User: What chemical problem does this site pose for a binder?

Expert: The target, subunit 5 of biogenesis of lysosome-related organelles complex 1 from Suillineae, presents helices whose leucines, valines and alanines lie among charged side chains. A binder must cover nonpolar surface while accommodating the charges beside it. All structures here are computed, and every verdict on binding comes from a prediction, with nothing measured.

User: These are the sequences.

Target: MPILPSNRKGDSLHSLEARARTTSAAVRIESTNLVEEVDAHINSAQTTLARIKELHEASCSELSARLQSNENIHTLCAAYSPLFDDVIHQRIQSVDTMKAIAHASEVEMRKSRRRLMENAKARLDGARERHKLAVDASELVKHYKALVLAN

Starting minibinder: SDDDIIQALINPYLDDTREQLIQAVKDEPGIDPEVQQEMIDEIEEAIEMIKEAELDTDEIIEYVDLVVEILLNLFMLNKQSILRRQLGLN

Structure prediction before any mutation:
């Protein structure tokens, strides 16, 4: 015949009530965080796209000035402005793409720096070996000269 | 006794409830397998706690409702996590 203490019974089931409260609070907190982060992300993406649009328009204006008679290039540049406006709200992927491009560039710069350092180390090690060989040869010559002069 | 008879009817109800809730977890889209197993383990632990408490029928219904509430909150957290990834947020 089982005897269950009422305090243990209440304590065990109290964890379910606490779990329901904590998970409900977590949902509310995450909802608030998502709204704030989405707003910040959209504002950042709008700023980045506006900057890219400005740089692109400046590049197209420079090219157009050099070609002067190429109306097709002018038409293409004018079409890009509304495309940036159209995608800004839909394109978290545009932000991810810019992050990926920046990351890939940083990775490539690290690889290039690593290769340069490895090549520099290899050249240094080679120079140290050649120096060692020259010192060894010089000491051999001195030894031979000492033997000859000593008679 | 009447308590023994009621307990004998309650346990099959709780077993059926456990299986239905586990199936709901398996049916919820986009749950990582590790998280899915954690939800299943939590359901099994909660149902076992309710069985061991020797509750009357009204109390059992109340605590089953809490288990359902917890599970729905976990589903919402999973949906929020999926949305966070789709939006590219940390």
């Amino acid at each position: 015949m089982p005897i269950l203490p009422s305090n243990r019974k209440g304590d065990s089931l109290h964890s379910l009530e606490a779990r329901a409260r904590t998970t409900s609070a977590a949902v509310r907190i995450e909802s608030t965080n998502l709204v704030e982060e989405v707003d910040a992300h959209i504002n950042s993406a709008q700023t980045t796209l506006a900057r890219i649009k400005e740089l692109h328009e400046a590049s197209c204006s420079e090219l157009s000035a050099r070609l002067q008679s190429n109306e097709n290039i002018h038409t293409l540049c004018a079409a890009y402005s509304p495309l940036f406006d159209d995608v800004i709200h839909q394109r978290i992927q545009s932000v991810d793409t810019m992050k990926a491009i920046a990351h890939a560039s940083e990775v490539e710069m690290r690889k290039s720096r690593r290769r340069l350092m490895e090549n520099a180390k290899a050249r240094l090690d080679g120079a140290r070996e050649r120096h060692k060989l020259a010192v060894d040869a010089s000491e051999l010559v001195k030894h031979y000269k000492a033997l000859v002069l000593a008679n | 006794s009447d308590d023994d008879i009621i307990q004998a009817l309650i346990n099959p109800y709780l077993d059926d409830t456990r299986e239905q809730l586990i199936q709901a977890v398996k049916d919820e889209p986009g749950i990582d397998p590790e998280v899915q197993q954690e939800m299943i383990d939590e359901i099994e632990e909660a149902i076992e706690m309710i069985k061991e408490a020797e509750l009357d029928t009204d109390e059992i219904i109340e605590y089953v409702d809490l288990v359902v509430e917890i599970l729905l909150n976990l589903f919402m957290l999973n949906k929020q996590s999926i949305l966070r990834r789709q939006l590219g947020l940390n």

What do the binder substitutions M49N and R84Y do?

Expert: They rank lower than the start, and no reliable pose emerges. M49, in helix 2, lay against target S12 and L16, while R84, in helix 3, formed salt bridges with target E30 and E37. Losing either nonpolar cover or charge pairing could be responsible.

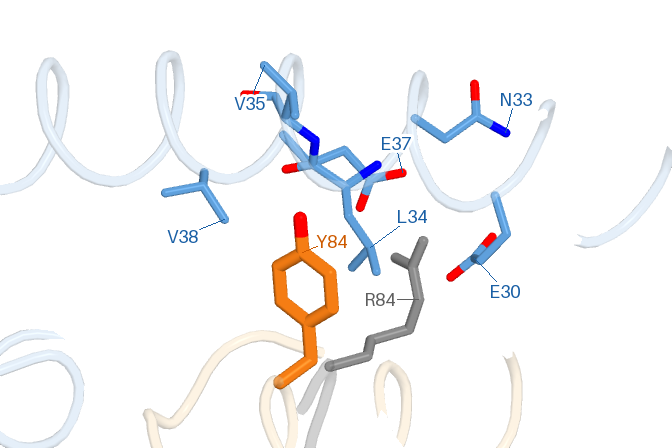
R84Y is overlaid on the earlier pose near target E30, L34 and E37, with the old side chain gray, the new orange and target residues blue. These views use one predicted model apiece and draw its polar contacts as dashes; the discussion ignores those that don't recur across predictions.

User: And L55F with R84I?

Expert: This is a poorer predicted binder, again without a dependable pose. Phenylalanine enlarges a loop residue that touched target L13, and isoleucine cannot pair with the glutamates. Both steps remove R84, which suggests its charge matters, though neither isolates it.

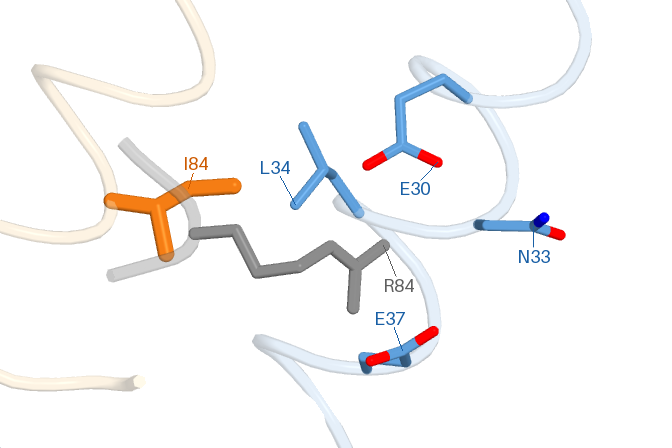
R84I is overlaid on the earlier pose beside target E30, L34 and E37.

User: What about F75L alone?

Expert: It ranks higher and becomes the running best. F75, in helix 3, had no consistent partner, and leucine only grazes target M109. So small a contact hardly explains the gain, though a smaller side chain may let the helix settle more easily.

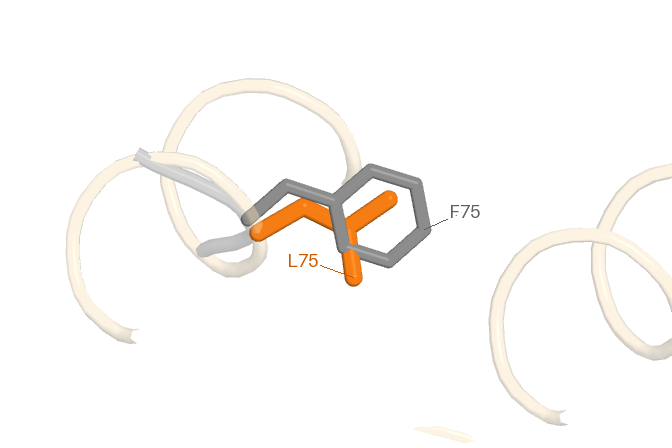
F75L is shown with the old binder overlaid on the new pose and no target residue close enough to draw.

User: How do L55F and L83F fare on that background?

Expert: They are expected to reduce affinity, and the pose becomes uncertain. L55 now has no regular partner, while L83, in helix 3, brushes target L34, I101 and A102. An aromatic ring may be too bulky at either position.

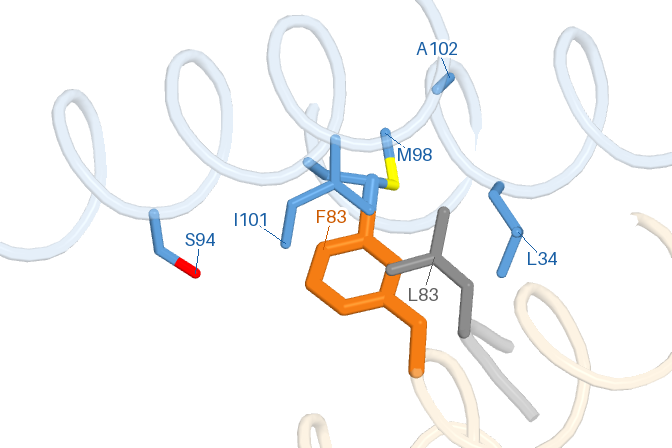
L83F is shown among target L34, M98, I101 and A102.

User: What happens with L9Y and L87Q?

Expert: The pair ranks lower, with no convincing placement. Binder L9, in helix 1, rested against target R130 and H131, and L87, in helix 3, against target M98. Both replacements bring polar groups where leucine may fit better.

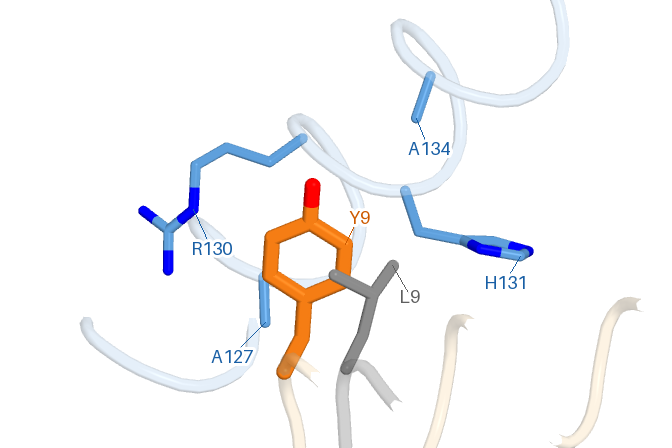
L9Y is shown near target R130, H131 and A134.

User: And A53S with L87M?

Expert: A poorer predicted binder results. Position 53, in helix 2, moves from target K9 to L13, and position 87 trades target M98 for V38. Serine's polarity or the lost M98 contact might account for it.

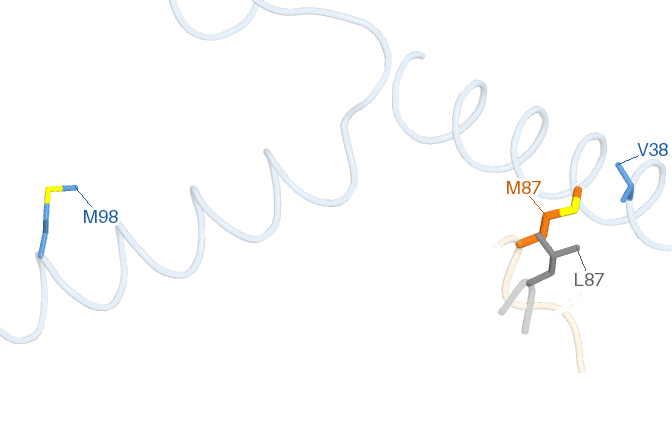
L87M is shown with target V38 and M98.

User: What do E19D and T57E do?

Expert: Together they are expected to enhance affinity, and both join the running best. Binder position 19, in helix 1, has no lasting contact either way. T57, in helix 3, touched target R128, whereas glutamate reaches target H131 and hydrogen bonds to it. The pose shifts, bringing binder L9 against target A134 and V135. The new bond is a plausible cause, but it is not isolated.

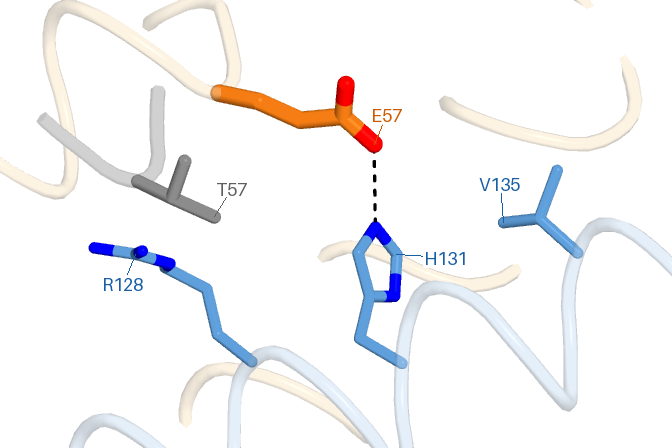
T57E is shown near target R128, H131 and V135.

User: How about E28L and P29V in the loop after helix 1?

Expert: That design ranks lower. E28 had a hydrogen bond to target S112 and a salt bridge with R115, and leucine offers only contact with target L116. Valine also loses proline's contact with R115. Nonpolar contact seems a poor exchange for those polar bonds.

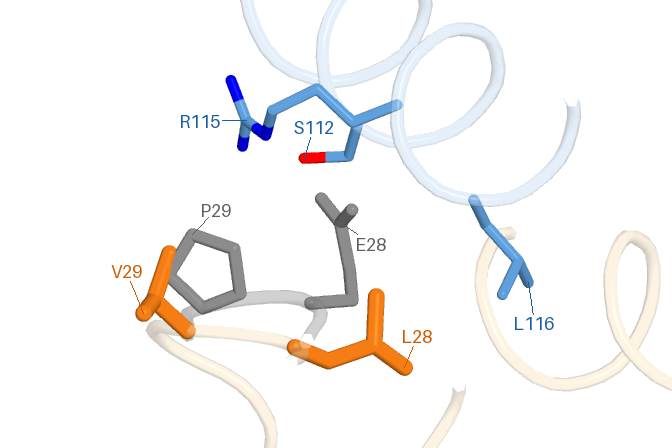
E28L and P29V are shown beside target S112, R115 and L116.

User: And D16N with A53L?

Expert: Predicted binding is about unchanged, so the running best stays. Neutralizing binder D16, in helix 1, removes its salt bridge to target R130. L53 meets target R8 and K9, where alanine met K9 and L13. Gains and losses may cancel.

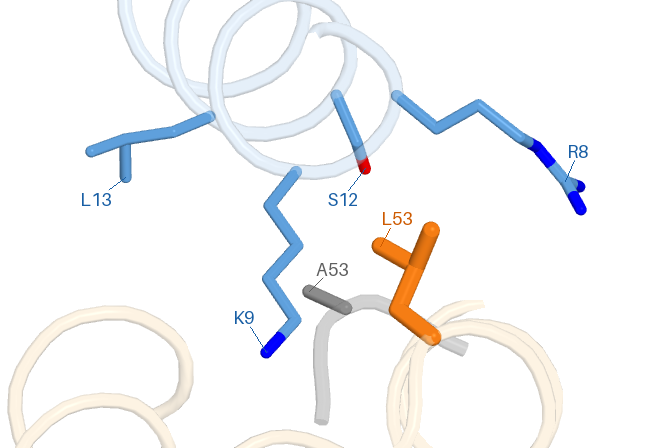
A53L is shown near target R8, K9 and L13.

User: What does Y63E do alone?

Expert: It ranks far lower. Y63, in helix 3, lay against target L13 and hydrogen bonded to E17. Glutamate touches target L13 and L16 but loses that bond, and the pose shifts, taking binder L9 off target A134 and V135. An acid near target E17 may be unfavorable in this background.

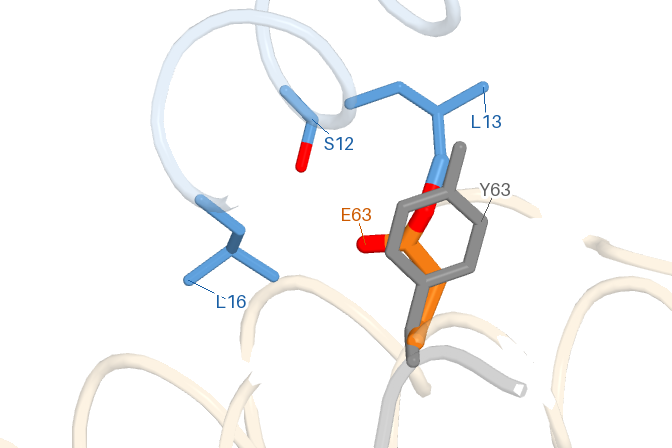
Y63E is shown near target S12, L13 and L16, with the old binder overlaid on the new pose.

User: And L89E?

Expert: It is a far poorer predicted binder, with no trustworthy pose. L89, in the terminal loop, lightly touched target L34, E37 and V38. A carboxylate there probably suits neither the nonpolar side chains nor the neighboring acid.

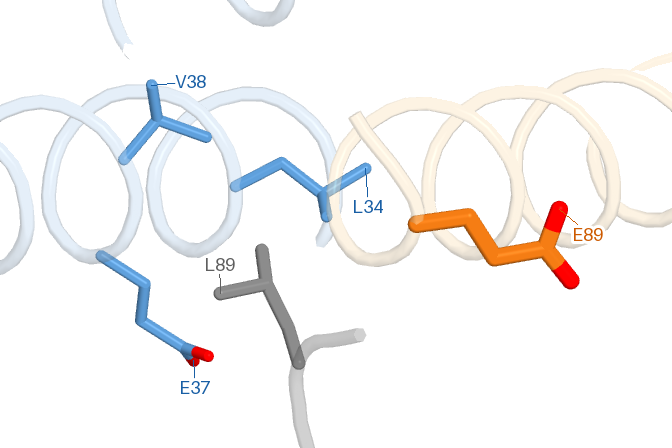
L89E is overlaid on the earlier pose beside target L34, E37 and V38.

User: What about I61D together with Y63E?

Expert: This combination ranks higher and is carried forward as the running best. I61, in helix 3, merely touched target R128, and aspartate adds a salt bridge to it. E63 again meets target L13 and L16. Since Y63E alone did so badly on the same background, I61D makes the difference, perhaps by anchoring the helix.

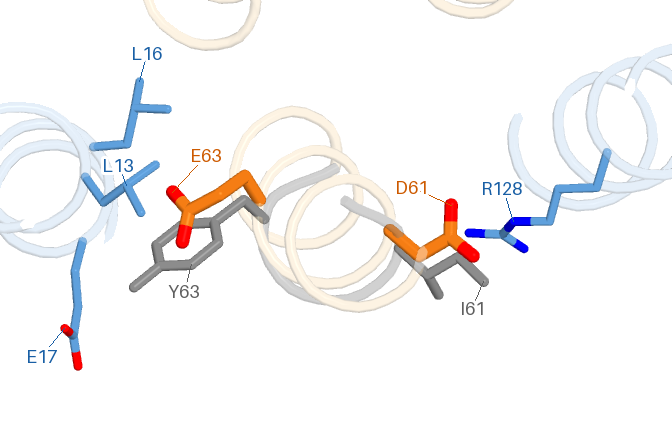
I61D and Y63E are shown with target L13, L16, E17 and R128.

User: How do Y13A and E63R compare?

Expert: They are expected to reduce affinity. Binder Y13, in helix 1, spanned target A127, R128 and H131, while alanine reaches only H131. R63 adds hydrogen bonds to target S12 and the K9 backbone, but these may not repay the lost ring.

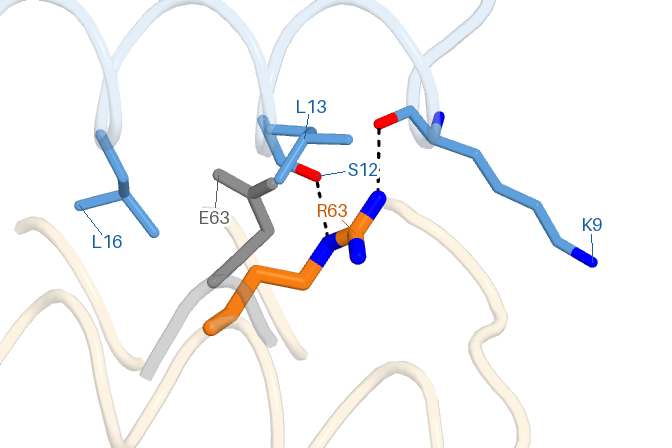
E63R is shown near target K9, S12, L13 and L16.

User: And L71V with L75D?

Expert: The design ranks lower. Position 71, in helix 3, skims target L116 before and after. L75 by now rests against target S112 and L116, and aspartate keeps only L116. Charge against that leucine is a likely cost, though valine may contribute.

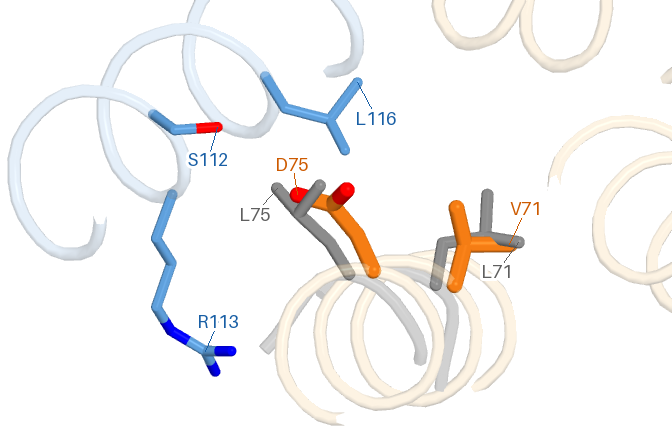
L71V and L75D are shown beside target S112, R113 and L116.

User: What of L9I and L83A?

Expert: A large drop in affinity is predicted. Isoleucine retains target A134 and V135 and adds S138, although nearby binder I5 loses target V135 and E139. Alanine gives up L83's contact with target M109 and scarcely reaches S105. Either a gap there or a disturbed helix 1 could explain it.

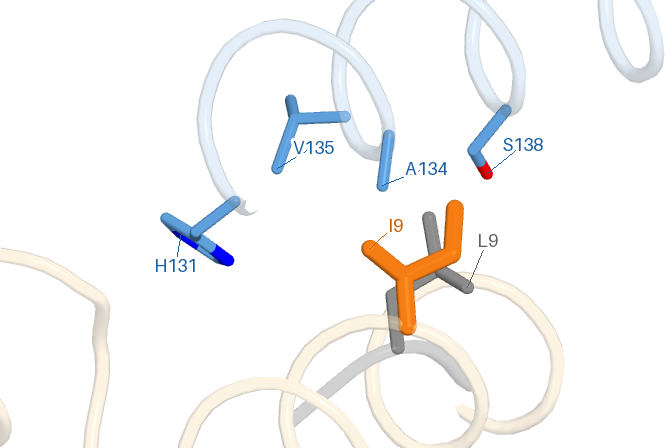
L9I is shown with target H131, A134, V135 and S138.

User: And E54K?

Expert: It ranks about level, leaving the running best in place. This loop position had no consistent partner, and lysine just grazes target P5. Binder L55 and E59 lose target K9, apparently at little cost.

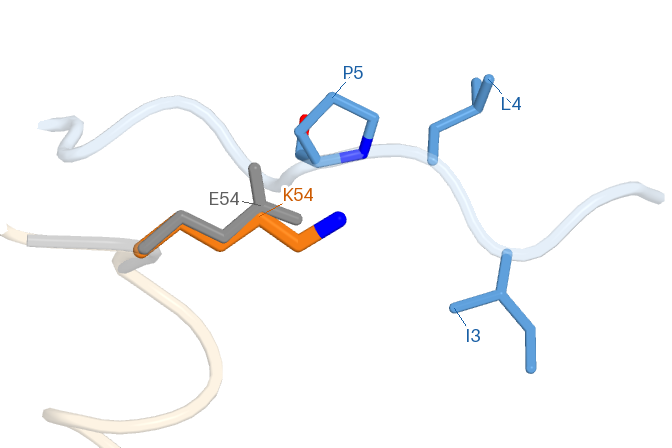
E54K is shown near target I3, L4 and P5.

User: Which design is best overall?

Expert: The one carrying E19D, T57E, I61D, Y63E and F75L. It ranks far higher than the start, with a confidently predicted interface.

Final sequence: SDDDIIQALINPYLDDTRDQLIQAVKDEPGIDPEVQQEMIDEIEEAIEMIKEAELDEDEIDEEVDLVVEILLNLLMLNKQSILRRQLGLN

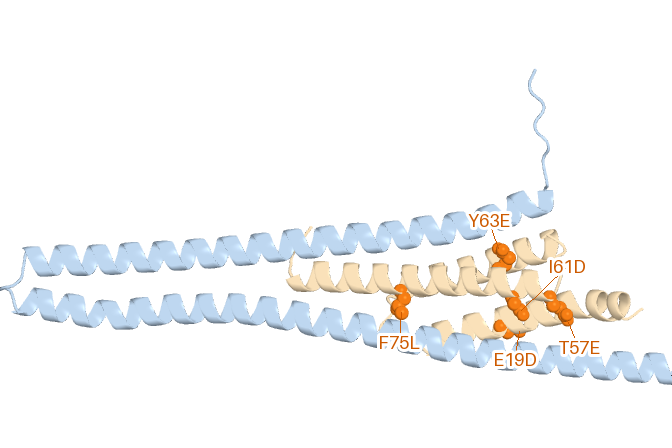
The final complex is shown with the target pale blue, the binder pale orange and changed side chains as orange spheres.

User: So what does this target want from a binder?

Expert: The predictions favor nonpolar contacts along the helices, flanked by matched charges. Binder helix 3 carries much of the interface, with leucine at 75 against target L116, at 83 against M109, at 87 against M98 and at 89 against H41. Helix 1 adds L9 against target A134 and V135, and the Y13 ring across target A127, R128 and H131.

Around these, the favored design has acids at binder 61 for target R128, at 57 for H131 and at 28 for R115, plus arginine at 84 for target E30 and E37. Many of these preferences rest on paired substitutions and remain tentative.

The predictions argue most clearly against glutamate at 89, and against glutamate at 63 without D61. Less certainly, they disfavor charge at 75, shrinking 13 or 83, and aromatic bulk at 9, 55 or 83.